The target is a group II intron maturase-specific domain-containing protein from Pseudomonadota.

Target sequence: MRLKLKNVNEWARLVRNKYSLSYIWELFCAKLEGHIRYFGVSFNIERVKVFVNKAVLTLFKWLNRRSQRKSFNWEQFSLFIGKNPLPKIKVHHPLF

Starting nanobody binder, numbered sequentially rather than by an antibody scheme: EVQLVESGGGLVQAGGSLRLSCVASGITSPLLLMAWYRQPPGNERDWVATINIEGTYYADSVKGRFTVSRDNAKNTLYLQMNSLEPEDTATYYCWDLFDSIWGQGTLVTVSS

The predicted pose of the binder on its target:
């Protein structure tokens, strides 16, 4: 299934108040991994990196706006993502 | 492969300034979200500053004293540190969201 920023935005808005940060992050990484596998061949890597960066910012926007849970600021988010890295898009150098 | 190489650390007296650099090599695409972290001696790694397409963000302990910036043409991230305090003593690390790779860091020591 193709993941789009619009779908990330709608999903993040809906789930921001339903689940813990850790679970939301787990689901988010699974969505990204599926997107990466679908588009992550060498000819698209730059576009995939741009998409991933924008998707992370979209998720943060909604985590910062949690109405029923403590709002999540950049400091907390930065510490979290530093300890819980995204799935690597390991496109081996095309040396084979 | 991507490598992040930090430099510019050193010994400085309280009240002084340093500018750290982080050069990204092996990059085939733009770096869109980058950050500085620091690890004080004997402590866990702490977040310092982040730059992304929307702006810059700072830990409360450095806000107003530190400025993060980048030069995309040189694939280089900078951290300008002013009004340094002994509590700023740490190894400073550059970090890129996508590659999630840490370098060896650059040591900043602030003497009283």
């Amino acid at each position: 299934m193709r993941l789009k920023l619009k779908n990330v935005n709608e999903w993040a808005r809906l789930v921001r108040n339903k689940y813990s940060l850790s679970y939301i992050w787990e689901l988010f990484c699974a969505k990204l991994e599926g997107h990466i596998r679908y588009f992550g061949v060498s000819f698209n890597i730059e576009r995939v990196k741009v998409f991933v960066n924008k998707a992370v910012l979209t998720l943060f926007k909604w985590l910062n706006r949690r109405s029923q849970r403590k709002s999540f600021n950049w400091e907390q988010f930065s510490l979290f993502i530093g300890k819980n890295p995204l799935p690597k898009i390991k496109v081996h150098h095309p040396l084979f | 492969e991507v490598q992040l190489v930090e430099s510019g650390g050193g010994l400085v007296q309280a009240g002084g300034s340093l500018r750290l650099s982080c050069v990204a090599s092996g990059i085939t695409s733009p770096l869109l979200l980058m950050a500085w972290y620091r690890q004080p001696p004997g402590n866990e790694r702490d977040w310092v500053a982040t730059i992304n397409i929307e702006g810059t963000y700072y830990a409360d302990s450095v806000k107003g004293r530190f400025t993060v910036s980048r030069d995309n043409a040189k694939n280089t991230l900078y951290l300008q540190m002013n009004s340094l305090e002994p509590e700023d003593t740490a190894t400073y690390y550059c970090w890129d969201l996508f590659d999630s790779i840490w370098g060896q860091g650059t040591l900043v020591t602030v003497s009283s």

All structures and binding effects described here are predicted by computation, and none has been measured in a laboratory.

## Round 1: S29G/Y57F

The binder's Ser29, in CDR1, rests against target Glu46 and hydrogen-bonds to Lys49, while its Tyr57, in CDR2, lies against target Trp74. If S29G/Y57F goes ahead, the starting design is predicted to be outperformed by a wide margin, so the edited sequence becomes the baseline.

Gly29 only grazes the target, and Phe57 stays on Trp74. Target Lys49 gains a backbone hydrogen bond with binder Thr28 and a contact with binder Leu32. Glycine may let CDR1 settle differently, but the two edits' contributions cannot be separated.

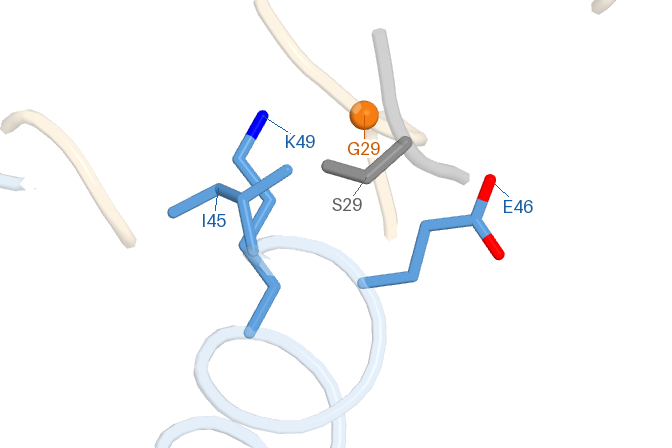
S29G is shown with the old side chain in gray, the new residue in orange, and target Ile45, Glu46 and Lys49 in blue. The close-ups each come from a single predicted structure, whose polar contacts are dashed; only those that persist from model to model count as bonds in the text.

## Round 2: I53D/L97K

Binder Ile53 touches target Lys54 and Leu57, and binder Leu97, in CDR3, sits against target Asn53, Val56 and Leu86. In the prediction, the I53D/L97K variant seems to bind far less strongly than the baseline, and it is dropped.

No reliable binding arrangement emerges. Both edits put charges beside hydrophobic target side chains, where shedding water is probably costly.

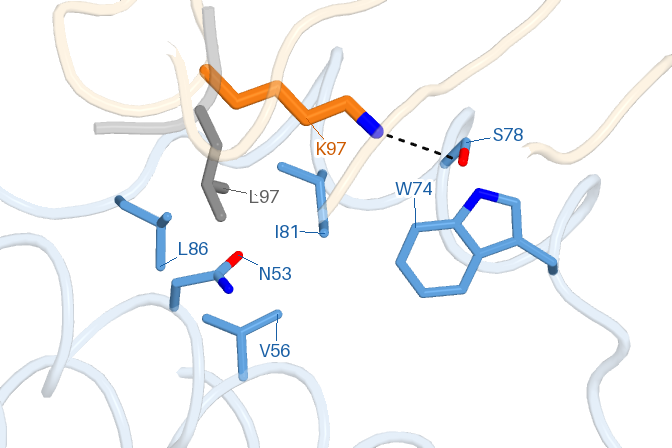
L97K is shown with target Asn53, Val56, Ile81 and Leu86.

## Round 3: I27D/S100V

Binder Ile27 only brushes target Lys49, whereas binder Ser100 lies on target Pro85 and hydrogen-bonds to the backbone of Leu86. After I27D/S100V, the binder is expected to hold on much more loosely than the baseline does, so neither edit stays.

The binder cannot be placed with confidence. Valine lacks the hydroxyl for serine's hydrogen bond, and aspartate might disturb the shape of CDR1, but either explanation is tentative.

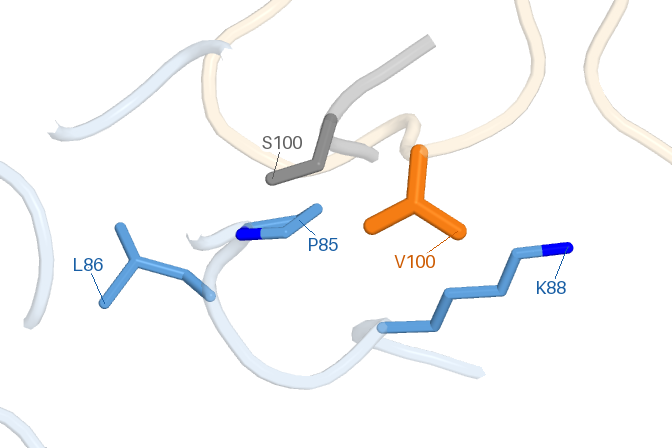
S100V is shown beside target Pro85, Leu86 and Lys88.

## Round 4: E54F/F57W

In the binder's CDR2, Glu54 contacts target Leu57 and Phe57 contacts target Trp74. Assuming the binder acquires E54F/F57W, the modelled complex is far less stable, and the baseline stands.

There is no dependable structure from which to read new contacts. The larger rings may crowd this loop, even though its partners on the target are hydrophobic.

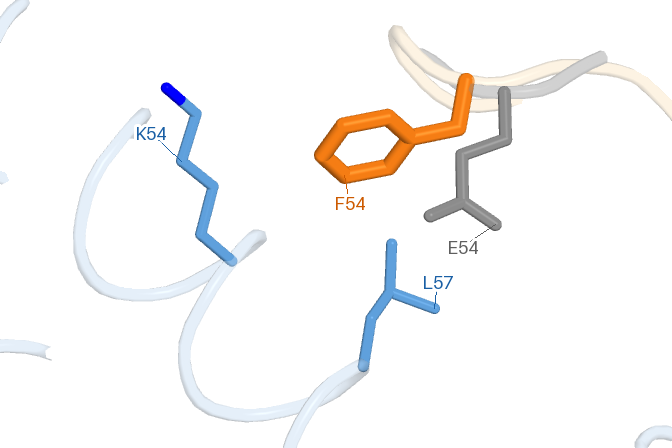
E54F is shown near target Lys54 and Leu57.

## Round 5: N52E/S100V

Binder Asn52 leans on target Leu57, and binder Ser100 engages the target loop at Pro85 and Leu86. If N52E/S100V goes ahead, the baseline is predicted to remain the better binder, so the edits are set aside.

Glu52 still reaches Leu57 and Val100 still touches Pro85, but the hydrogen bond to Leu86 disappears. Binder Ile53 and Glu54 also lose target Leu57. These losses seem to outweigh the gains, which include a hydrogen bond from binder Thr50 to target Trp74.

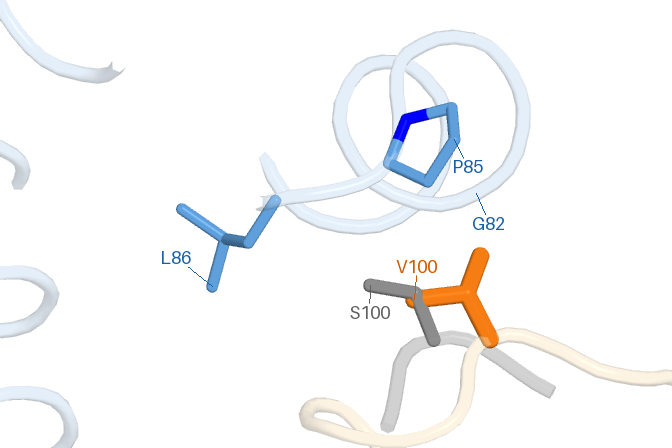
S100V is shown with target Gly82, Pro85 and Leu86.

## Round 6: F57V/F98D

Binder Phe57 meets target Trp74, while binder Phe98, in CDR3, nestles among target Ile45, Val48, Lys49, Val52 and Ile89. The F57V/F98D variant appears, by computation, to bind much less strongly than the baseline and is discarded.

Its position on the target is uncertain. Replacing an aromatic ring with a small charged group in a largely hydrophobic patch is a plausible cause, although F57V may contribute.

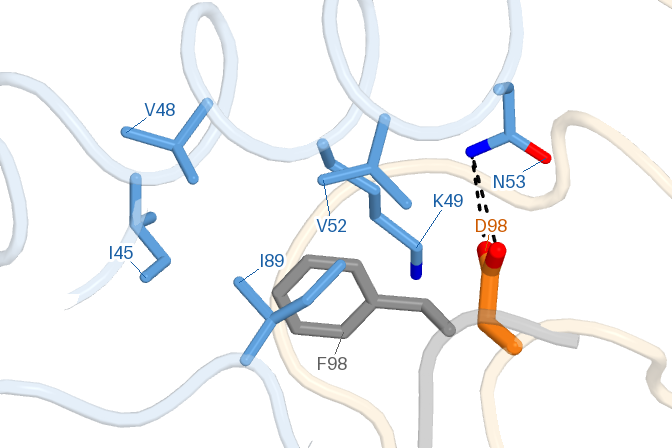
F98D is shown among target Ile45, Val48, Lys49, Val52 and Ile89.

## Round 7: F57N/L97G

These edits replace the binder's Phe57, which lies on target Trp74, and its Leu97, which touches target Asn53, Val56 and Leu86. After F57N/L97G, the predicted grip is about as tight as the baseline's, and the baseline is kept.

Asn57 maintains the Trp74 contact, and Gly97 hardly reaches Leu86. Among other shifts, binder Ile53 leaves target Leu57 and gains a backbone hydrogen bond with target Asn53, which may compensate. Neither original side chain looks indispensable.

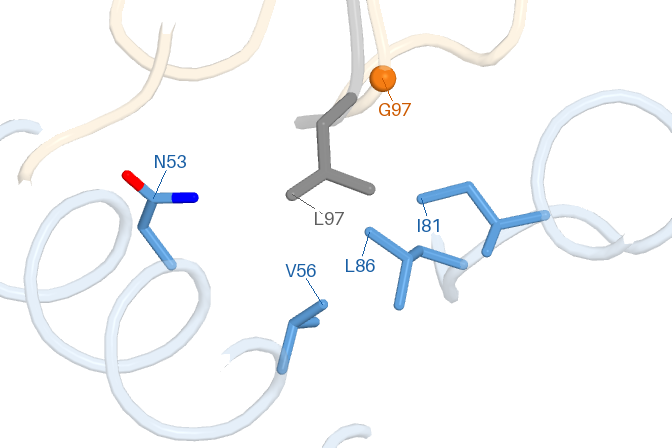
L97G is shown with target Asn53, Val56, Ile81 and Leu86.

## Round 8: F57E/L97Y

The same binder residues change again: Phe57 beside target Trp74, and Leu97 beside target Asn53, Val56 and Leu86. With F57E/L97Y, the complex is computed to be less stable, and the pair is not carried forward.

Glu57 still touches Trp74. Tyr97 gives up leucine's partners for target Ile81, which binder Trp95 no longer reaches. The bulky tyrosine may be displacing its neighbor, and the new charge at binder position 57 could also carry a cost.

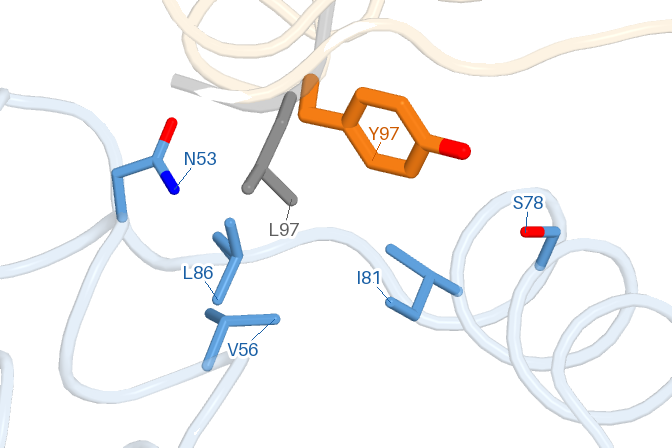
L97Y is shown with target Asn53, Val56, Ser78, Ile81 and Leu86.

## Round 9: L32H/S100V

Binder Leu32 spans target Lys49, Val50 and Asn53, and binder Ser100 touches target Pro85 while bonding to the Leu86 backbone. If L32H/S100V goes ahead, the baseline is expected to be by far the better binder, so it stays.

His32 keeps only Asn53, Val100 keeps only Pro85, and binder Phe98 slips off target Ile45 and Val48. Polar histidine probably fits this helix less well than leucine, adding to the loss of serine's hydrogen bond.

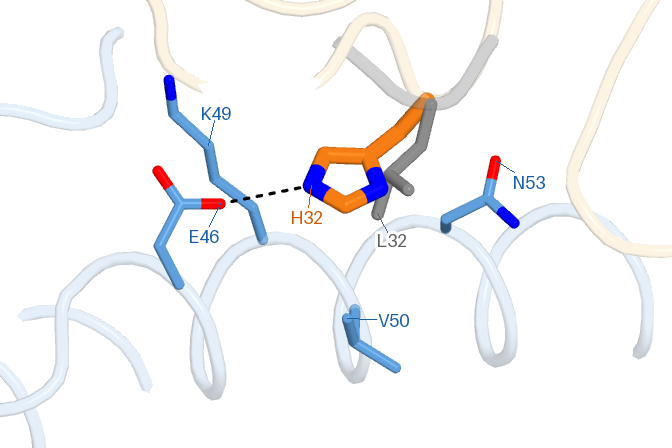
L32H is shown against target Glu46, Lys49, Val50 and Asn53.

## Round 10: F98H/S100P

In the binder's CDR3, Phe98 covers target Ile45, Val48, Lys49, Val52 and Ile89, and Ser100 meets target Pro85 and Leu86. The prediction suggests that the F98H/S100P variant binds less strongly than the baseline, and it is left behind.

His98 retains part of the patch but misses Ile45 and Val48. Pro100 touches Pro85 yet cannot donate a hydrogen bond to Leu86. Reduced hydrophobic coverage and the missing bond are both likely contributors.

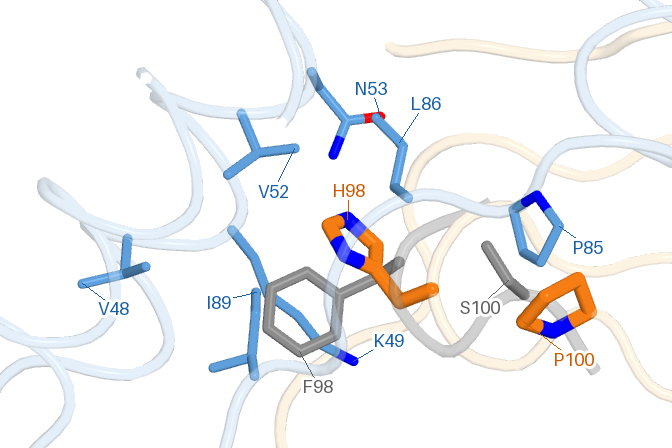
F98H/S100P is shown with target Val48, Lys49, Val52, Pro85, Leu86 and Ile89.

## Round 11: L32V/F98N

Binder Leu32 lies along target Lys49, Val50 and Asn53, and binder Phe98 occupies the neighboring patch around target Val52 and Ile89. After L32V/F98N, the modelled binder holds on far more loosely than the baseline does, and both edits are rejected.

No trustworthy picture of the complex results. Shortening both side chains, and making one polar, probably strips too much hydrophobic surface from the same target helix.

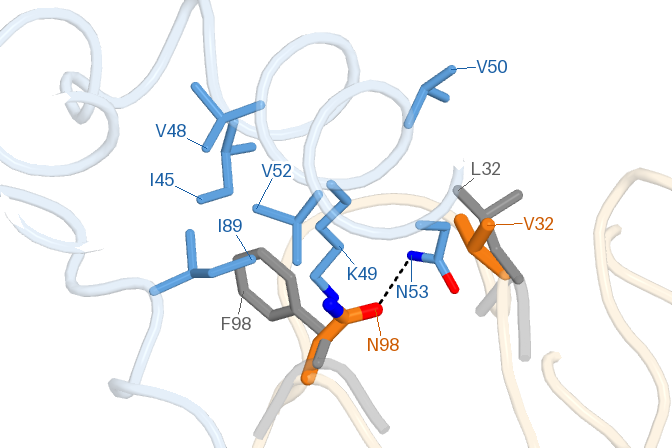
L32V/F98N is shown with target Ile45, Val48, Lys49, Val50, Val52, Asn53 and Ile89.

## Round 12: T28S/F57D

Binder Thr28 touches target Ile45 and makes a backbone hydrogen bond with Lys49, while binder Phe57 rests on target Trp74. Assuming the binder takes on T28S/F57D, the complex is predicted to be much less stable, so the baseline is unchanged.

Ser28 preserves threonine's interactions, but Asp57 has no lasting contact with the target, and binder Trp47 loses target Leu79. Suspicion falls on aspartate, which may be too short and too strongly hydrated to lie against Trp74.

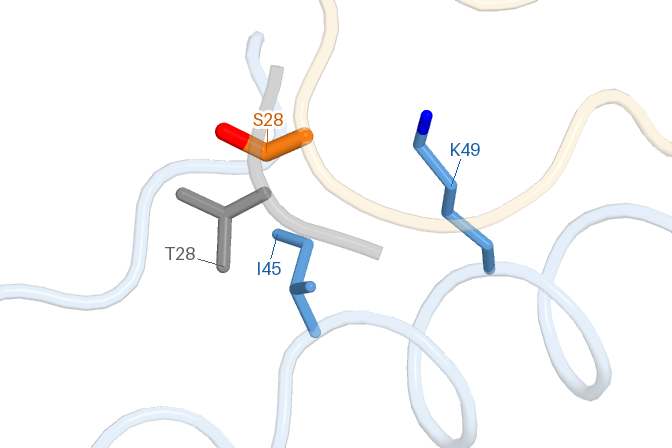
T28S is shown beside target Ile45 and Lys49.

## Round 13: T28D/L33W

Binder Thr28 contacts target Ile45 and Lys49, and binder Leu33 makes a backbone hydrogen bond with target Asn53. If T28D/L33W goes ahead, the baseline is predicted to be outperformed, and this variant takes its place.

Asp28 keeps the Ile45 contact and the backbone bond with Lys49. Trp33 reaches across target Asn53, Val56, Leu57, Trp74, Phe77 and Ile81. Its broad ring covering this mostly hydrophobic surface is the likeliest explanation, though a negative charge near Lys49 could also help and neither edit is tested alone.

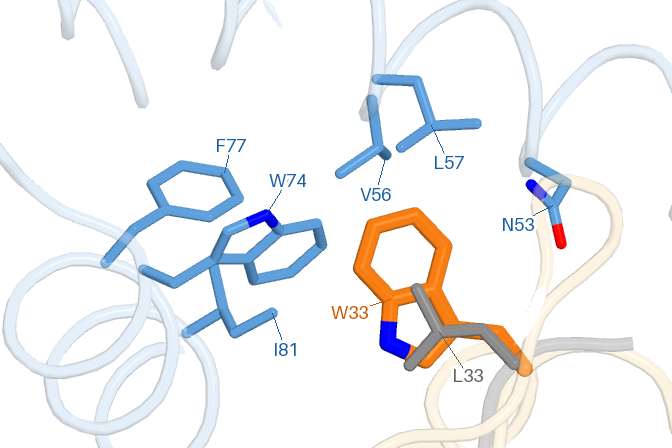
L33W is shown with target Asn53, Val56, Leu57, Trp74, Phe77 and Ile81.

## Round 14: D28E/L32M

Binder Asp28 meets target Ile45 and Lys49, and binder Leu32 now touches target Lys49 and Val50. The D28E/L32M variant seems, in the prediction, to bind about as strongly as the baseline, and it is not adopted.

Glu28 keeps the backbone hydrogen bond but loses Ile45, while Met32 keeps leucine's partners and adds target Asn53. Both edits preserve side-chain character, and their small effects may cancel.

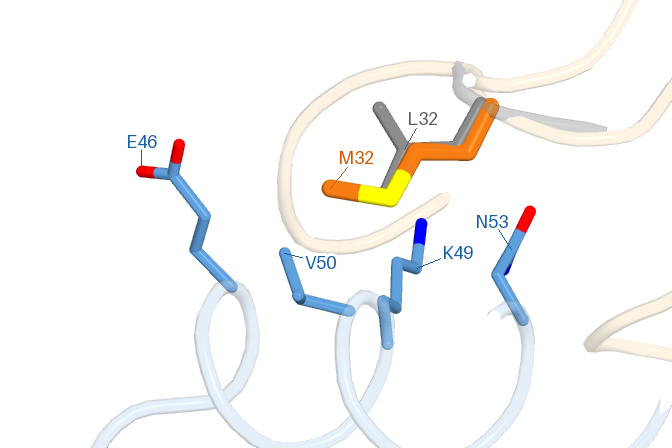
L32M is shown against target Glu46, Lys49, Val50 and Asn53.

## Round 15: E54R/I101T

Binder Glu54 rests on target Leu57, and binder Ile101 just skims target Lys88. After E54R/I101T, the binder is expected to hold on about as tightly as the baseline, which is retained.

Arg54 still touches Leu57, and Thr101 makes no consistent contact. Tolerance of a charge reversal suggests that binder position 54 contributes through its hydrocarbon stem more than its charged tip.

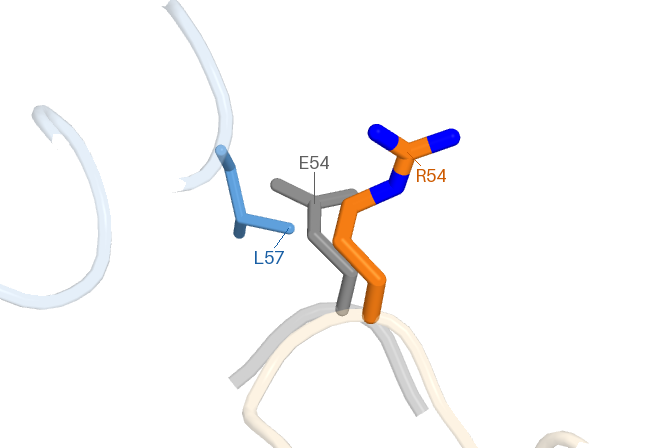
E54R is shown next to target Leu57.

## Round 16: G29S/F57Y

These edits undo the first round, replacing binder Gly29, which grazes target Ile45 and Lys49, and binder Phe57, which lies on target Trp74. Assuming the binder acquires G29S/F57Y, the computed complex is about as stable as before, so Gly29 and Phe57 remain.

Ser29 regains target Glu46 and hydrogen-bonds to Lys49, while binder Asp28 and Pro30 lose their backbone bonds with that lysine. Tyr57 stays on Trp74. CDR1 apparently trades one way of holding Lys49 for another. The contacts do not settle why this pair mattered so much earlier, but its value seems to depend on the surrounding sequence.

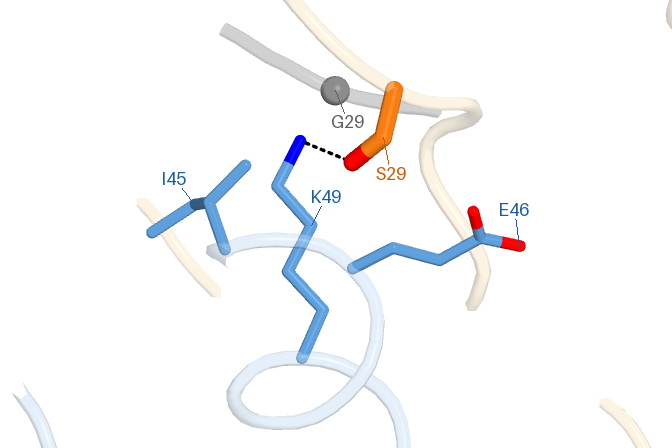
G29S is shown with target Ile45, Glu46 and Lys49.

## Round 17: D28S/L97R

Binder Asp28 engages target Ile45 and Lys49, and binder Leu97 sits against target Val56 and Leu86. If D28S/L97R goes ahead, the baseline is predicted to be much the better binder, and the edits are dropped.

Ser28 preserves aspartate's contacts. Arg97 leaves Val56, touches target Ile81 and Leu86, and hydrogen-bonds to the Ile81 backbone. That bond probably cannot repay the cost of placing a charge among hydrophobic residues, echoing the lysine in round 2, though losing the charge of Asp28 may also matter.

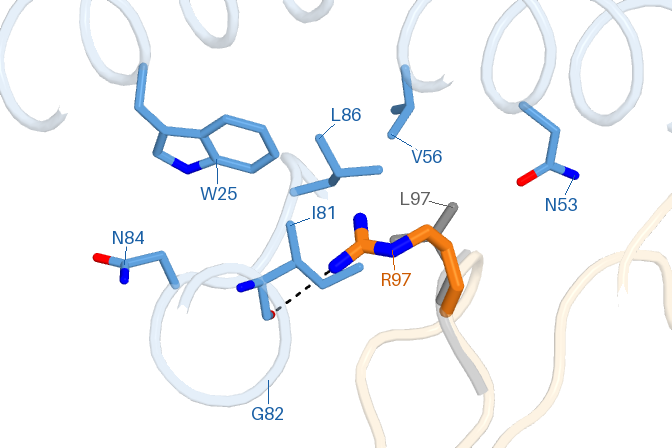
L97R is shown with target Asn53, Val56, Ile81, Gly82 and Leu86.

## What the predictions favor

The best design overall comes from round 13 and carries T28D/S29G/L33W/Y57F. It is predicted to bind far better than the starting nanobody, with moderate confidence in the modelled interface.

Final sequence: EVQLVESGGGLVQAGGSLRLSCVASGIDGPLLWMAWYRQPPGNERDWVATINIEGTFYADSVKGRFTVSRDNAKNTLYLQMNSLEPEDTATYYCWDLFDSIWGQGTLVTVSS

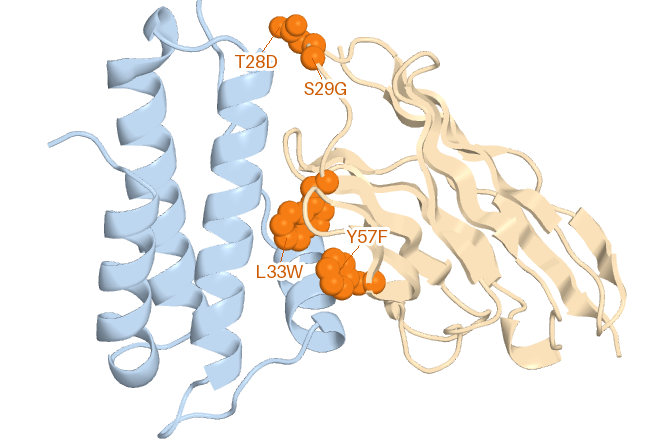
The whole final complex is shown with the target in pale blue, the binder in pale orange and the side chains that differ from the start as orange spheres.

Because every round pairs its edits, preferences at single positions are inferences. The predictions favor large aromatic side chains on the target's hydrophobic patches: binder Trp33 across the surface around target Val56, Trp74 and Phe77, and binder Phe98 among target Val48, Val52 and Ile89. They also favor leucine or methionine at binder position 32, a CDR1 that hydrogen-bonds to target Lys49, and a serine at binder position 100 to reach the target's Leu86 backbone. The binder's Tyr37, Trp47 and Trp95 line the target helix from Trp74 to Gly82, but no edit tests them.

Other binder positions allow some freedom. Position 54 accepts glutamate or arginine, and position 57 accepts phenylalanine or tyrosine, or asparagine when paired with Gly97. The predictions argue against lysine, arginine or tyrosine at binder position 97, polar replacements at 98, histidine or valine at 32, and valine or proline at 100. They also disfavor designs with acidic residues at 53 or 57, or with bulkier rings at 54 and 57 together.